A nanobody against a BrnT family toxin

The target is a BrnT family toxin from an unclassified Candidatus Omnitrophota bacterium, and the sequence used here may be a single domain of the protein.

Target sequence: MNIHAFDWDEKNENHIAEHGVAIFEVEEAILFSRPFYERSREGRYVAYCVTEEGRYLFIVFVIKGSGRIRVISARDMTEKEKHYYKKRKGMK

The binder is a nanobody (VHH) of 125 residues, which starts as: QVQLVESGGGLVQAGGSLRLSCAASGFTFSIRLIAWFRRAPGKEREFVAAIGWRFGLTYYADSVKGRFTISRDHAKNTVSLQMNSLRPEDTAVYYCAALVKRYARYNIPSDYSYWGQGTRVTVSA

Backbone model:
């Protein structure tokens, strides 16, 4: 998956802000943290990311084409999701 | 623990250009973003541009897109704002600010912990 562009508007920016997540955190995590991706229902995708500061983010998005995505939501991972991430990354 | 010093302000005619500089010192590894804000007489501070300290992603207010370019110089711990096609409406005191907080937005002045003293930009008609 080769992501290099993001569709932001007031709606999705405000939605991630409800979880205390800033646009730059999502963009840095997607672009520079080598996320682990899974396909979700309804044509959505999930990125499991860890930011430079060690924040574990769960990001839901849709593909808009040509390496462009629209973020639907972004929040901290649950403890279950962190364990899943660590297993998939071979971390311990 | 972060000190910021702006320079490069001055008087310029409309349509002209200026380059502002912000030198950061002290505990600079804690910086996440450096931003420029401006305050015109009788107005609130408004967001101009921001740059990610480590990765260099840039953010601009709509009013300056295409005219202003923010950049950083790793070797000198400086951030610059190249201002082209200046308009009288760009007249303001320009402030450099550093964001170190975890849960912060790039365009909100109160989320920035460290501020410079400001440099005055005057654009004459």
């Amino acid at each position: 998956m080769n992501i290099h562009a993001f569709d932001w508007d007031e709606k999705n920016e405000n939605h991630i802000a409800e979880h205390g997540v800033a646009i730059f955190e999502v963009e840095e995590a997607i672009l520079f943290s080598r996320p682990f991706y899974e396909r979700s229902r309804e044509g959505r995708y999930v990125a499991y990311c860890v930011t430079e500061e060690g924040r574990y983010l769960f990001i839901v998005f849709v593909i808009k084409g040509s390496g462009r995505i629209r973020v639907i939501s972004a929040r901290d991972m649950t403890e279950k999701e962190k364990h899943y991430y660590k297993k998939r990354k071979g971390m311990k | 623990q972060v000190q910021l010093v702006e320079s490069g302000g001055g008087l310029v005619q409309a349509g002209g250009s200026l380059r502002l500089s912000c030198a950061a010192s002290g505990f600079t590894f804690s910086i996440r973003l450096i931003a420029w804000f401006r305050r015109a007489p009788g107005k609130e501070r408004e967001f101009v541009a921001a740059i990610g300290w480590r990765f260099g992603l840039t953010y601009y207010a709509d009013s300056v897109k295409g005219r202003f370019t923010i950049s950083r110089d790793h070797a000198k711990n400086t951030v610059s704002l190249q201002m082209n096609s200046l308009r009288p409406e760009d007249t303001a005191v320009y402030y450099c600010a550093a964001l170190v907080k975890r849960y912060a937005r790039y365009n909100i002045p109160s989320d920035y912990s460290y501020w410079g003293q400001g440099t005055r930009v005057t654009v004459s008609a």

Numbering runs sequentially along each chain, without an antibody scheme. The site on the target is mostly helical, mixing hydrophobic I23, F24, L31 and F32 with acidic E25, E27 and E28. Loops contribute G20, A22, E52 and E53, and strands add R55 and D76.

Each design makes one change to the template, meaning the best design so far, which at first is the starting sequence. All the structures and effects described here are computed from predicted interfaces, and none is measured.

The first design changes Y to N at position 59, in CDR2, where the tyrosine lies against target F24 and hydrogen bonds to target E27. If you make this change, predicted binding goes down. The variant cannot be placed reliably on the target, but asparagine is probably too short to do either of the tyrosine's jobs.

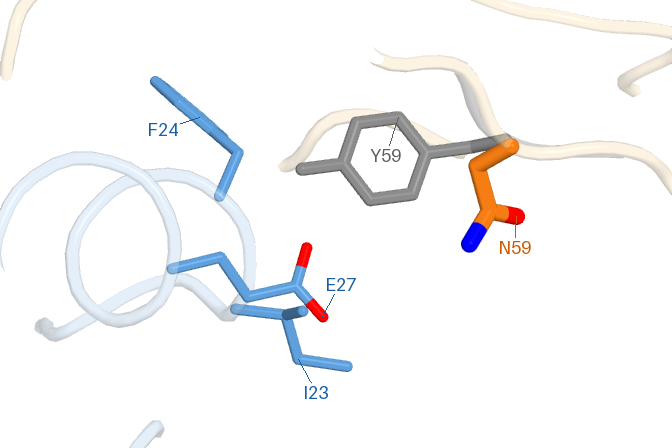
Y to N at position 59, laid onto the template's pose, with the old side chain gray, the new one orange and target I23, F24 and E27 blue. Each close-up shows one of several predicted models, with close polar atoms joined by dashes; the text follows the consensus of the predictions, so the two can differ.

Next comes G to T at position 52, a CDR2 glycine that only grazes target E28. In simulations of the complex, this variant is predicted to bind more favorably than the template. Threonine rests against target F24 and E28 and hydrogen bonds to the latter, so its hydroxyl likely gives the carboxylate a partner that glycine cannot supply. This design becomes the template.

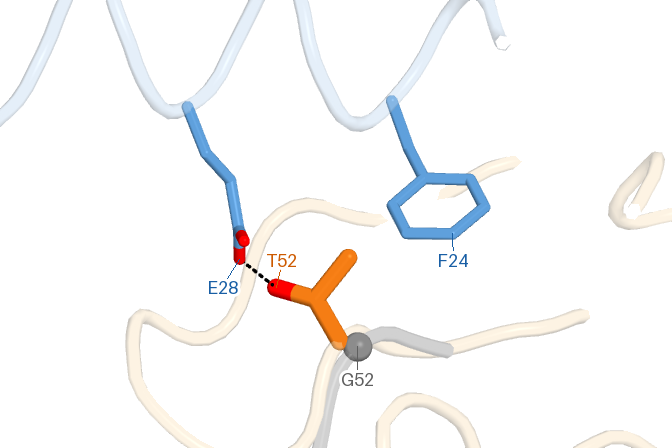
G to T at position 52, with target F24 and E28.

Also in CDR2, L to N at position 57 replaces a leucine nestled among target E27, E28, L31 and F32. For the binder carrying asparagine, the modelled association is strongly disfavored relative to the template. No trustworthy pose emerges. The two side chains are similar in size, which suggests that the trouble is a polar amide facing the greasy patch of target L31 and F32.

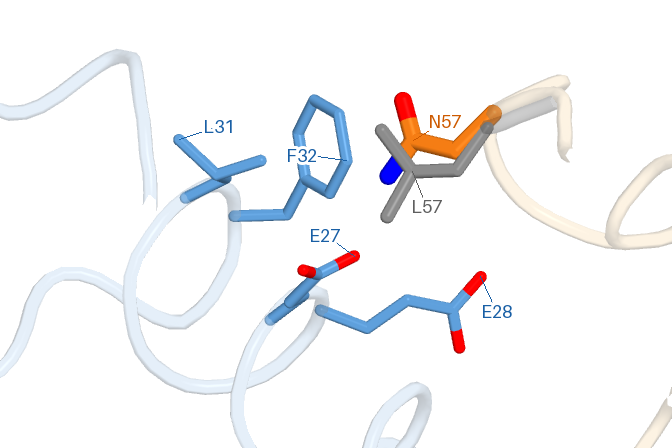
L to N at position 57, laid onto the template's pose, with target E27, E28, L31 and F32.

In CDR1, R to N at position 32 replaces an arginine that touches target F24 and forms salt bridges with target E25 and E53. What this does, basically, is reduce predicted binding. The new contacts are too uncertain to describe, though a short, neutral side chain would presumably forfeit both bridges.

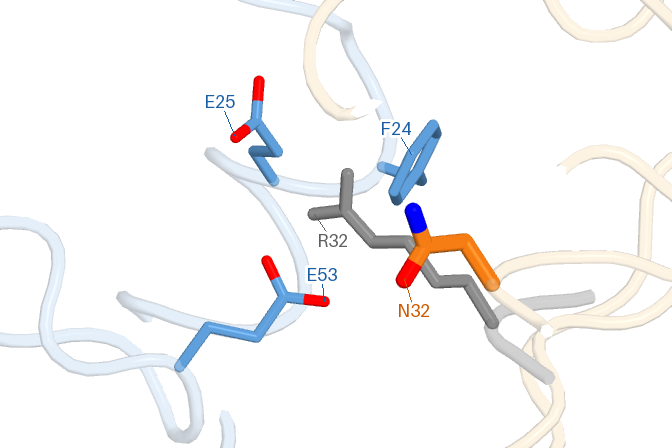
R to N at position 32, with target F24, E25 and E53.

In CDR3, Y to G at position 103 removes a ring that leans on target G20 and V21. Make this change and predicted binding goes up sharply. The glycine's backbone now hydrogen bonds to target E25. Glycine allows conformations that other residues resist, so losing the ring plausibly lets the main chain approach the carboxylate. The template now carries both T52 and G103.

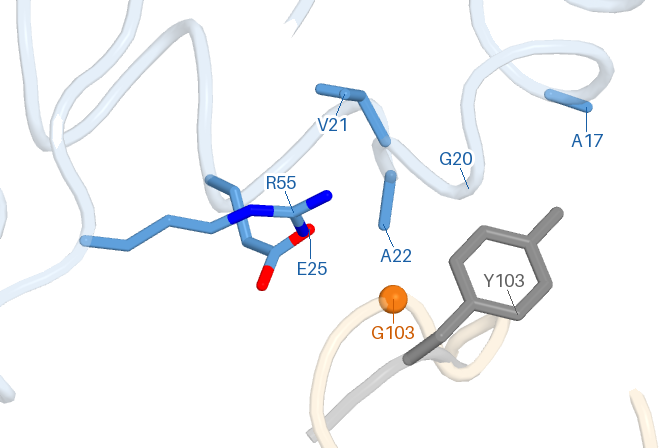
Y to G at position 103, with target A17, G20, V21, A22, E25 and R55.

Next door, R to S at position 102 replaces an arginine that lies against target R55, bringing two positive charges together. The serine variant is predicted to bind about as favorably as the template. Serine hydrogen bonds to target E25 and R55, and those bonds, with the relief of repulsion, may just offset the long side chain's lost packing. The template keeps R102.

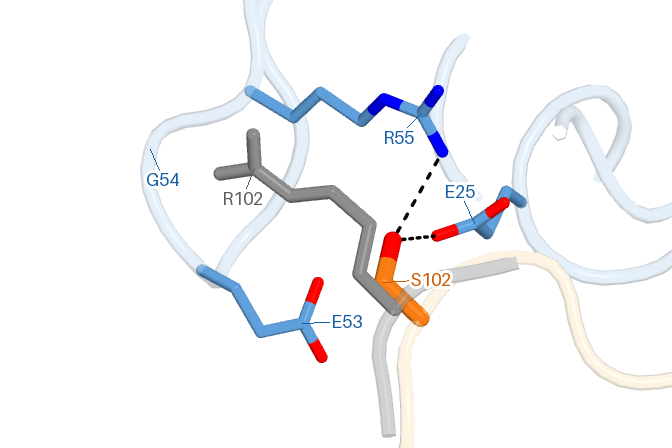
R to S at position 102, with target E25, E53, G54 and R55.

R to D at position 102 reverses the charge of that same arginine beside target R55. For the binder carrying aspartate, the computed association is disfavored relative to the template. The new carboxylate sits near target E25 and forms no salt bridge with target R55, apparently trading one repulsion for another while giving up the packing. A charge has to suit all its neighbors.

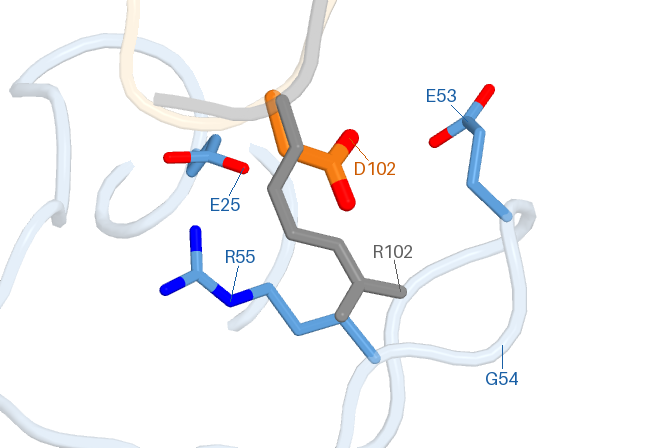
R to D at position 102, with target E25, E53, G54 and R55.

A to V at position 104 enlarges a CDR3 alanine that brushes target A22 and F24. The predicted effect is to reduce binding. Valine meets target A17, G20 and A22, and binder R105 gains a hydrogen bond to target N14. These added contacts do not explain the loss; perhaps the branched side chain forces a less comfortable loop shape.

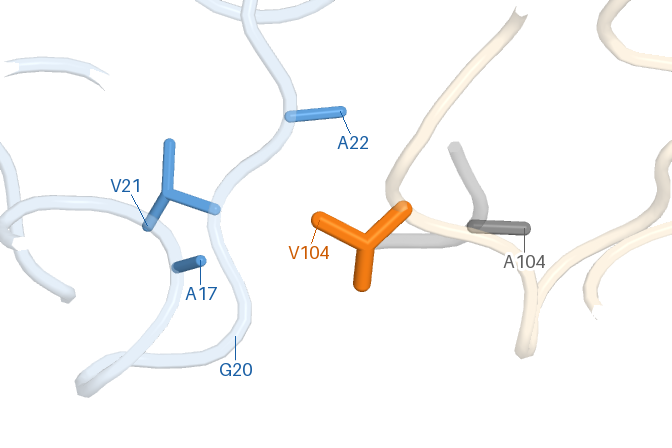
A to V at position 104, with target A17, G20, V21 and A22.

Back in CDR2, F to M at position 55 replaces a ring that sits against target E28, F32 and E52. If you make this change, binding is expected to go down. Methionine still reaches target E28 and F32 but no longer E52. A flexible chain probably fills this space less well than a flat, rigid ring.

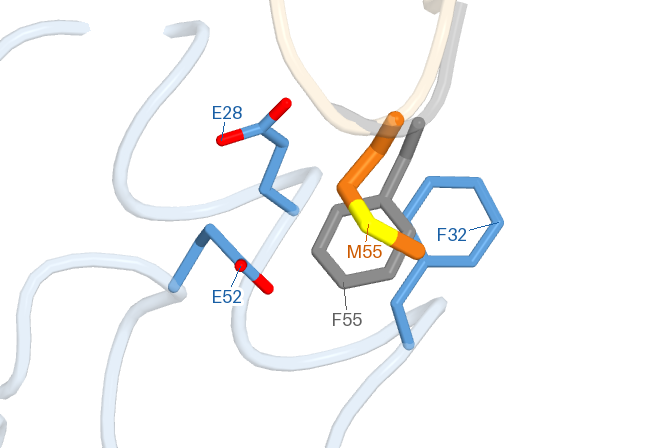
F to M at position 55, with target E28, F32 and E52.

R to E at position 32 reverses the charge of the arginine that contacts target F24 and bridges target E25 and E53. In simulations, this variant's computed binding is far less favorable than the template's. Glutamate still touches target F24 but puts a negative charge near target E53. Binder R54 picks up a salt bridge to that residue, apparently too little to make up for attraction turned into repulsion.

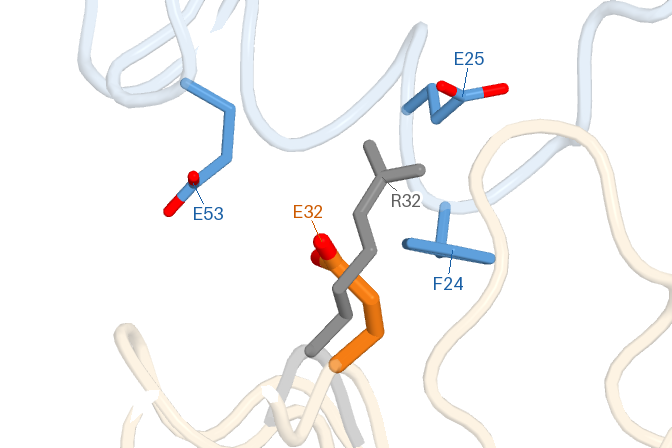
R to E at position 32, with target F24, E25 and E53.

R to V at position 32 puts a small hydrophobic residue where the arginine meets target F24, E25 and E53. For this binder, the predicted association is strongly disfavored relative to the template. Valine retains only the contact with target F24. Since it brings no repelling charge, the result suggests that losing the arginine's reach to the two glutamates is costly in itself.

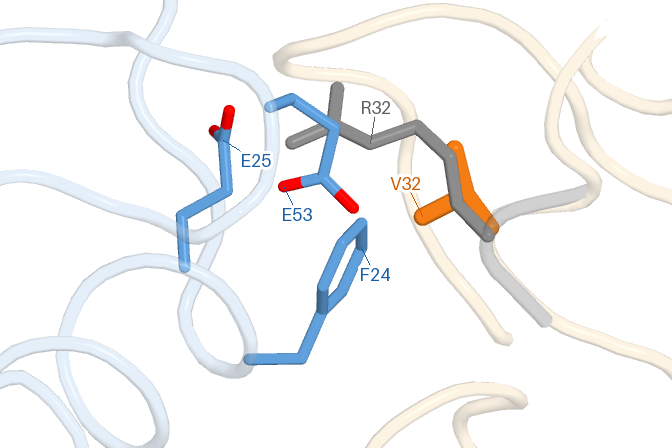
R to V at position 32, with target F24, E25 and E53.

R to Y at position 102 swaps the arginine beside target R55 for a neutral aromatic. What this does is reduce modelled binding. Tyrosine lies against target E53 and R55 with no clash of charges, so the contacts offer no clear explanation. The stiff ring may be awkward for the loop to accommodate.

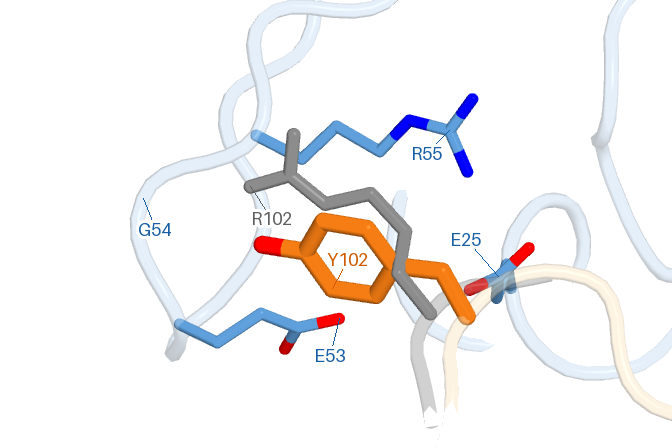
R to Y at position 102, with target E25, E53, G54 and R55.

F to R at position 55 gives the binder a positive charge where its ring meets target E28, F32 and E52. Make this change and modelled binding goes down. Arginine keeps all three contacts and adds a salt bridge to target E52, but binder L57 loses touch with target F32. The bridge may not repay the loss of the ring and the disturbed hydrophobic packing nearby.

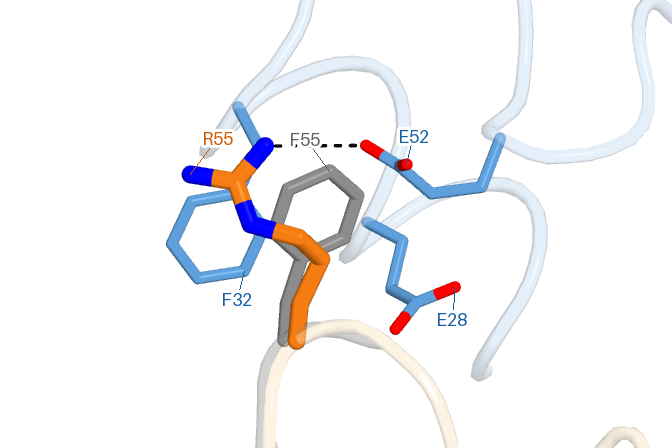
F to R at position 55, with target E28, F32 and E52.

F to W at position 55 enlarges the ring that contacts target E28, F32 and E52. From simulations, the variant is expected to bind about as favorably as the template. Tryptophan touches the same residues, so there seems to be room for a larger aromatic but no reward for it. The template keeps F55.

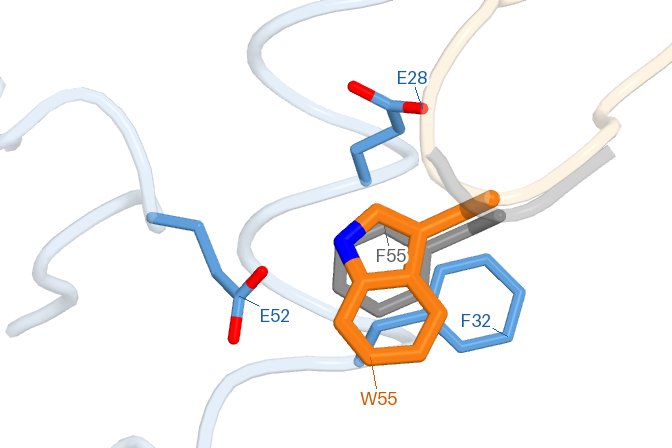
F to W at position 55, with target E28, F32 and E52.

A to G at position 104 takes the methyl group from the alanine that skims target A22 and F24. For the binder carrying glycine, the computed association is favored over the template. Contact with those two residues remains marginal and does not explain the gain. A second consecutive glycine may help CDR3 settle with less strain. G104 joins T52 and G103 in the template.

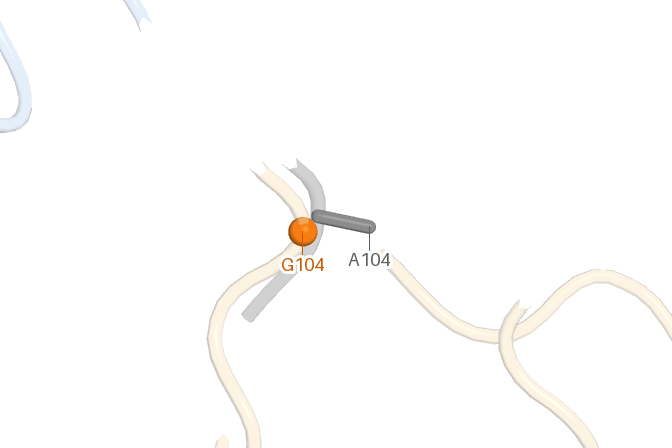
A to G at position 104, with no target residue close enough to be drawn.

Further along CDR3, Y to W at position 106 replaces a tyrosine in light contact with target I23. Basically, this reduces predicted binding. Tryptophan touches that isoleucine just as lightly, leaving the cause unclear; its extra bulk may disturb the loop without covering more of the target.

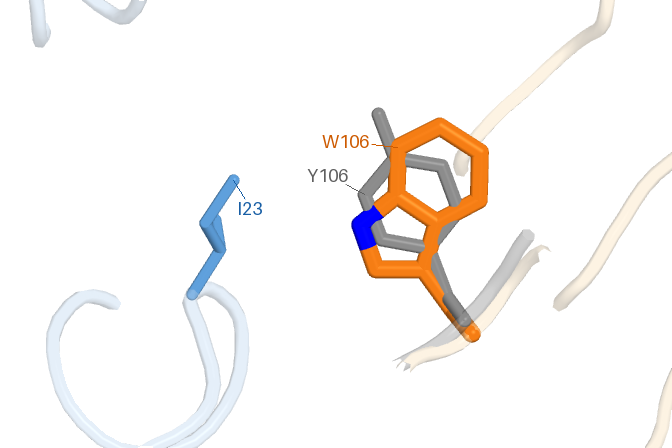
Y to W at position 106, with target I23.

F to H at position 55 puts a smaller, polar ring where phenylalanine meets target E28, F32 and E52. If you make this change, predicted binding stays about level. Histidine rests on target E28 and F32 and hydrogen bonds to the former, while binder L99 gains contact with target F24. These gains may balance the lost contact with target E52. The template is unchanged.

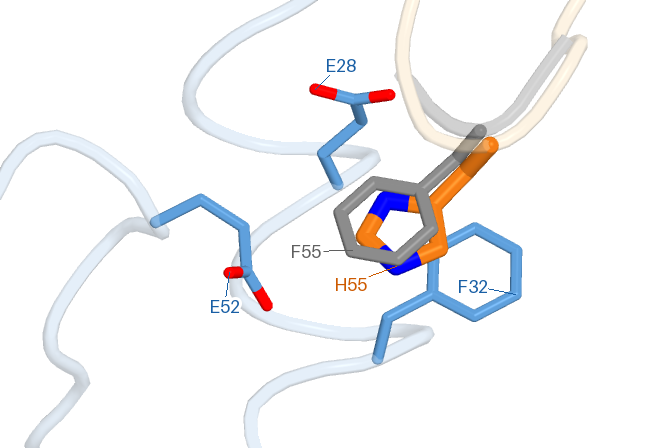
F to H at position 55, with target E28, F32 and E52.

T to S at position 52 trims the threonine that touches target F24 and E28 and hydrogen bonds to the latter. In simulations, the serine variant is predicted to bind about as favorably as the template. Serine loses the packing but keeps the hydrogen bond, which points to the hydroxyl as the useful part. The template retains T52.

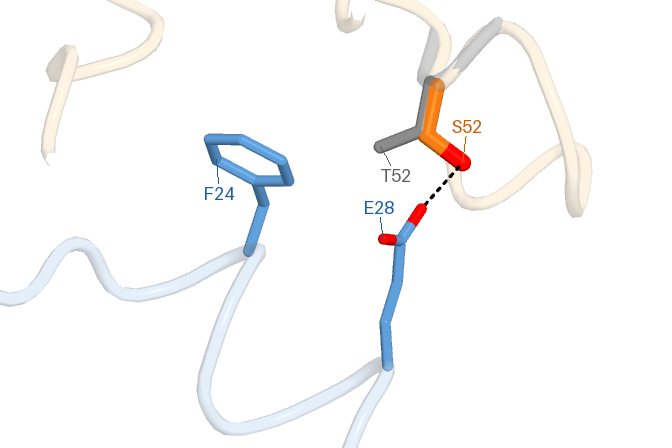
T to S at position 52, with target F24 and E28.

F to A at position 55 removes the ring lying against target E28, F32 and E52. For this binder, the modelled association is disfavored relative to the template. Alanine still touches target E28 and F32, but binder T52 loses its packing and hydrogen bond with target E28, and binder R54 loses its salt bridge to target E52. The ring therefore seems to help hold its CDR2 neighbors in place.

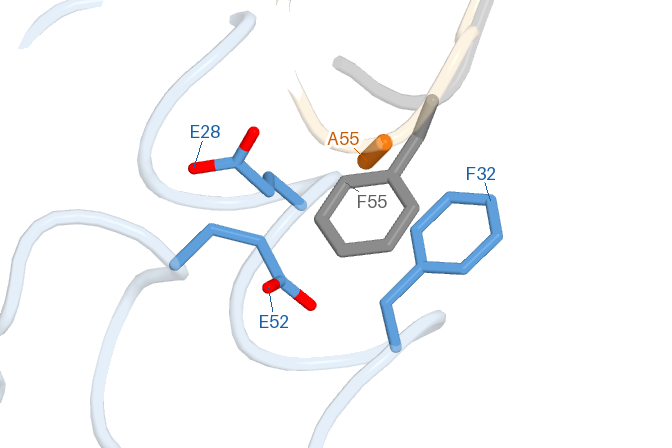
F to A at position 55, with target E28, F32 and E52.

The best design of the series carries G to T at position 52, Y to G at position 103 and A to G at position 104. It is predicted to bind far better than the start, and its interface is modelled with confidence.

Final sequence: QVQLVESGGGLVQAGGSLRLSCAASGFTFSIRLIAWFRRAPGKEREFVAAITWRFGLTYYADSVKGRFTISRDHAKNTVSLQMNSLRPEDTAVYYCAALVKRGGRYNIPSDYSYWGQGTRVTVSA

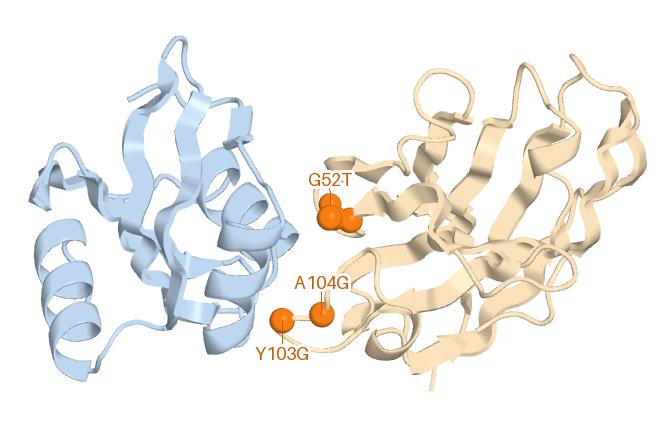
The final complex, with the target pale blue, the binder pale orange and the side chains that differ from the start as orange spheres.

The predictions favor a binder that covers the target's hydrophobic helical residues while giving the surrounding glutamates partners. In CDR1, that means arginine at position 32 to bridge target E25 and E53. In CDR2, it means leucine at 57 against target L31 and F32, tyrosine at 59 for target F24 and E27, a small hydroxyl residue (T or S) at 52 for target E28, and an aromatic ring (F, W or H) at 55. Binder L33 and R54 also contact target F24 and E52, respectively, though neither is varied here.

In CDR3, the predictions favor glycine at 103, where the backbone reaches target E25, and at 104, with either arginine or serine at 102. They argue against larger residues at 103 and 104, tryptophan at 106, and aspartate or tyrosine at 102. Elsewhere they disfavor losing the ring at 55 or 59 and, most strongly, putting a polar amide at 57 or an acidic or small hydrophobic residue at 32.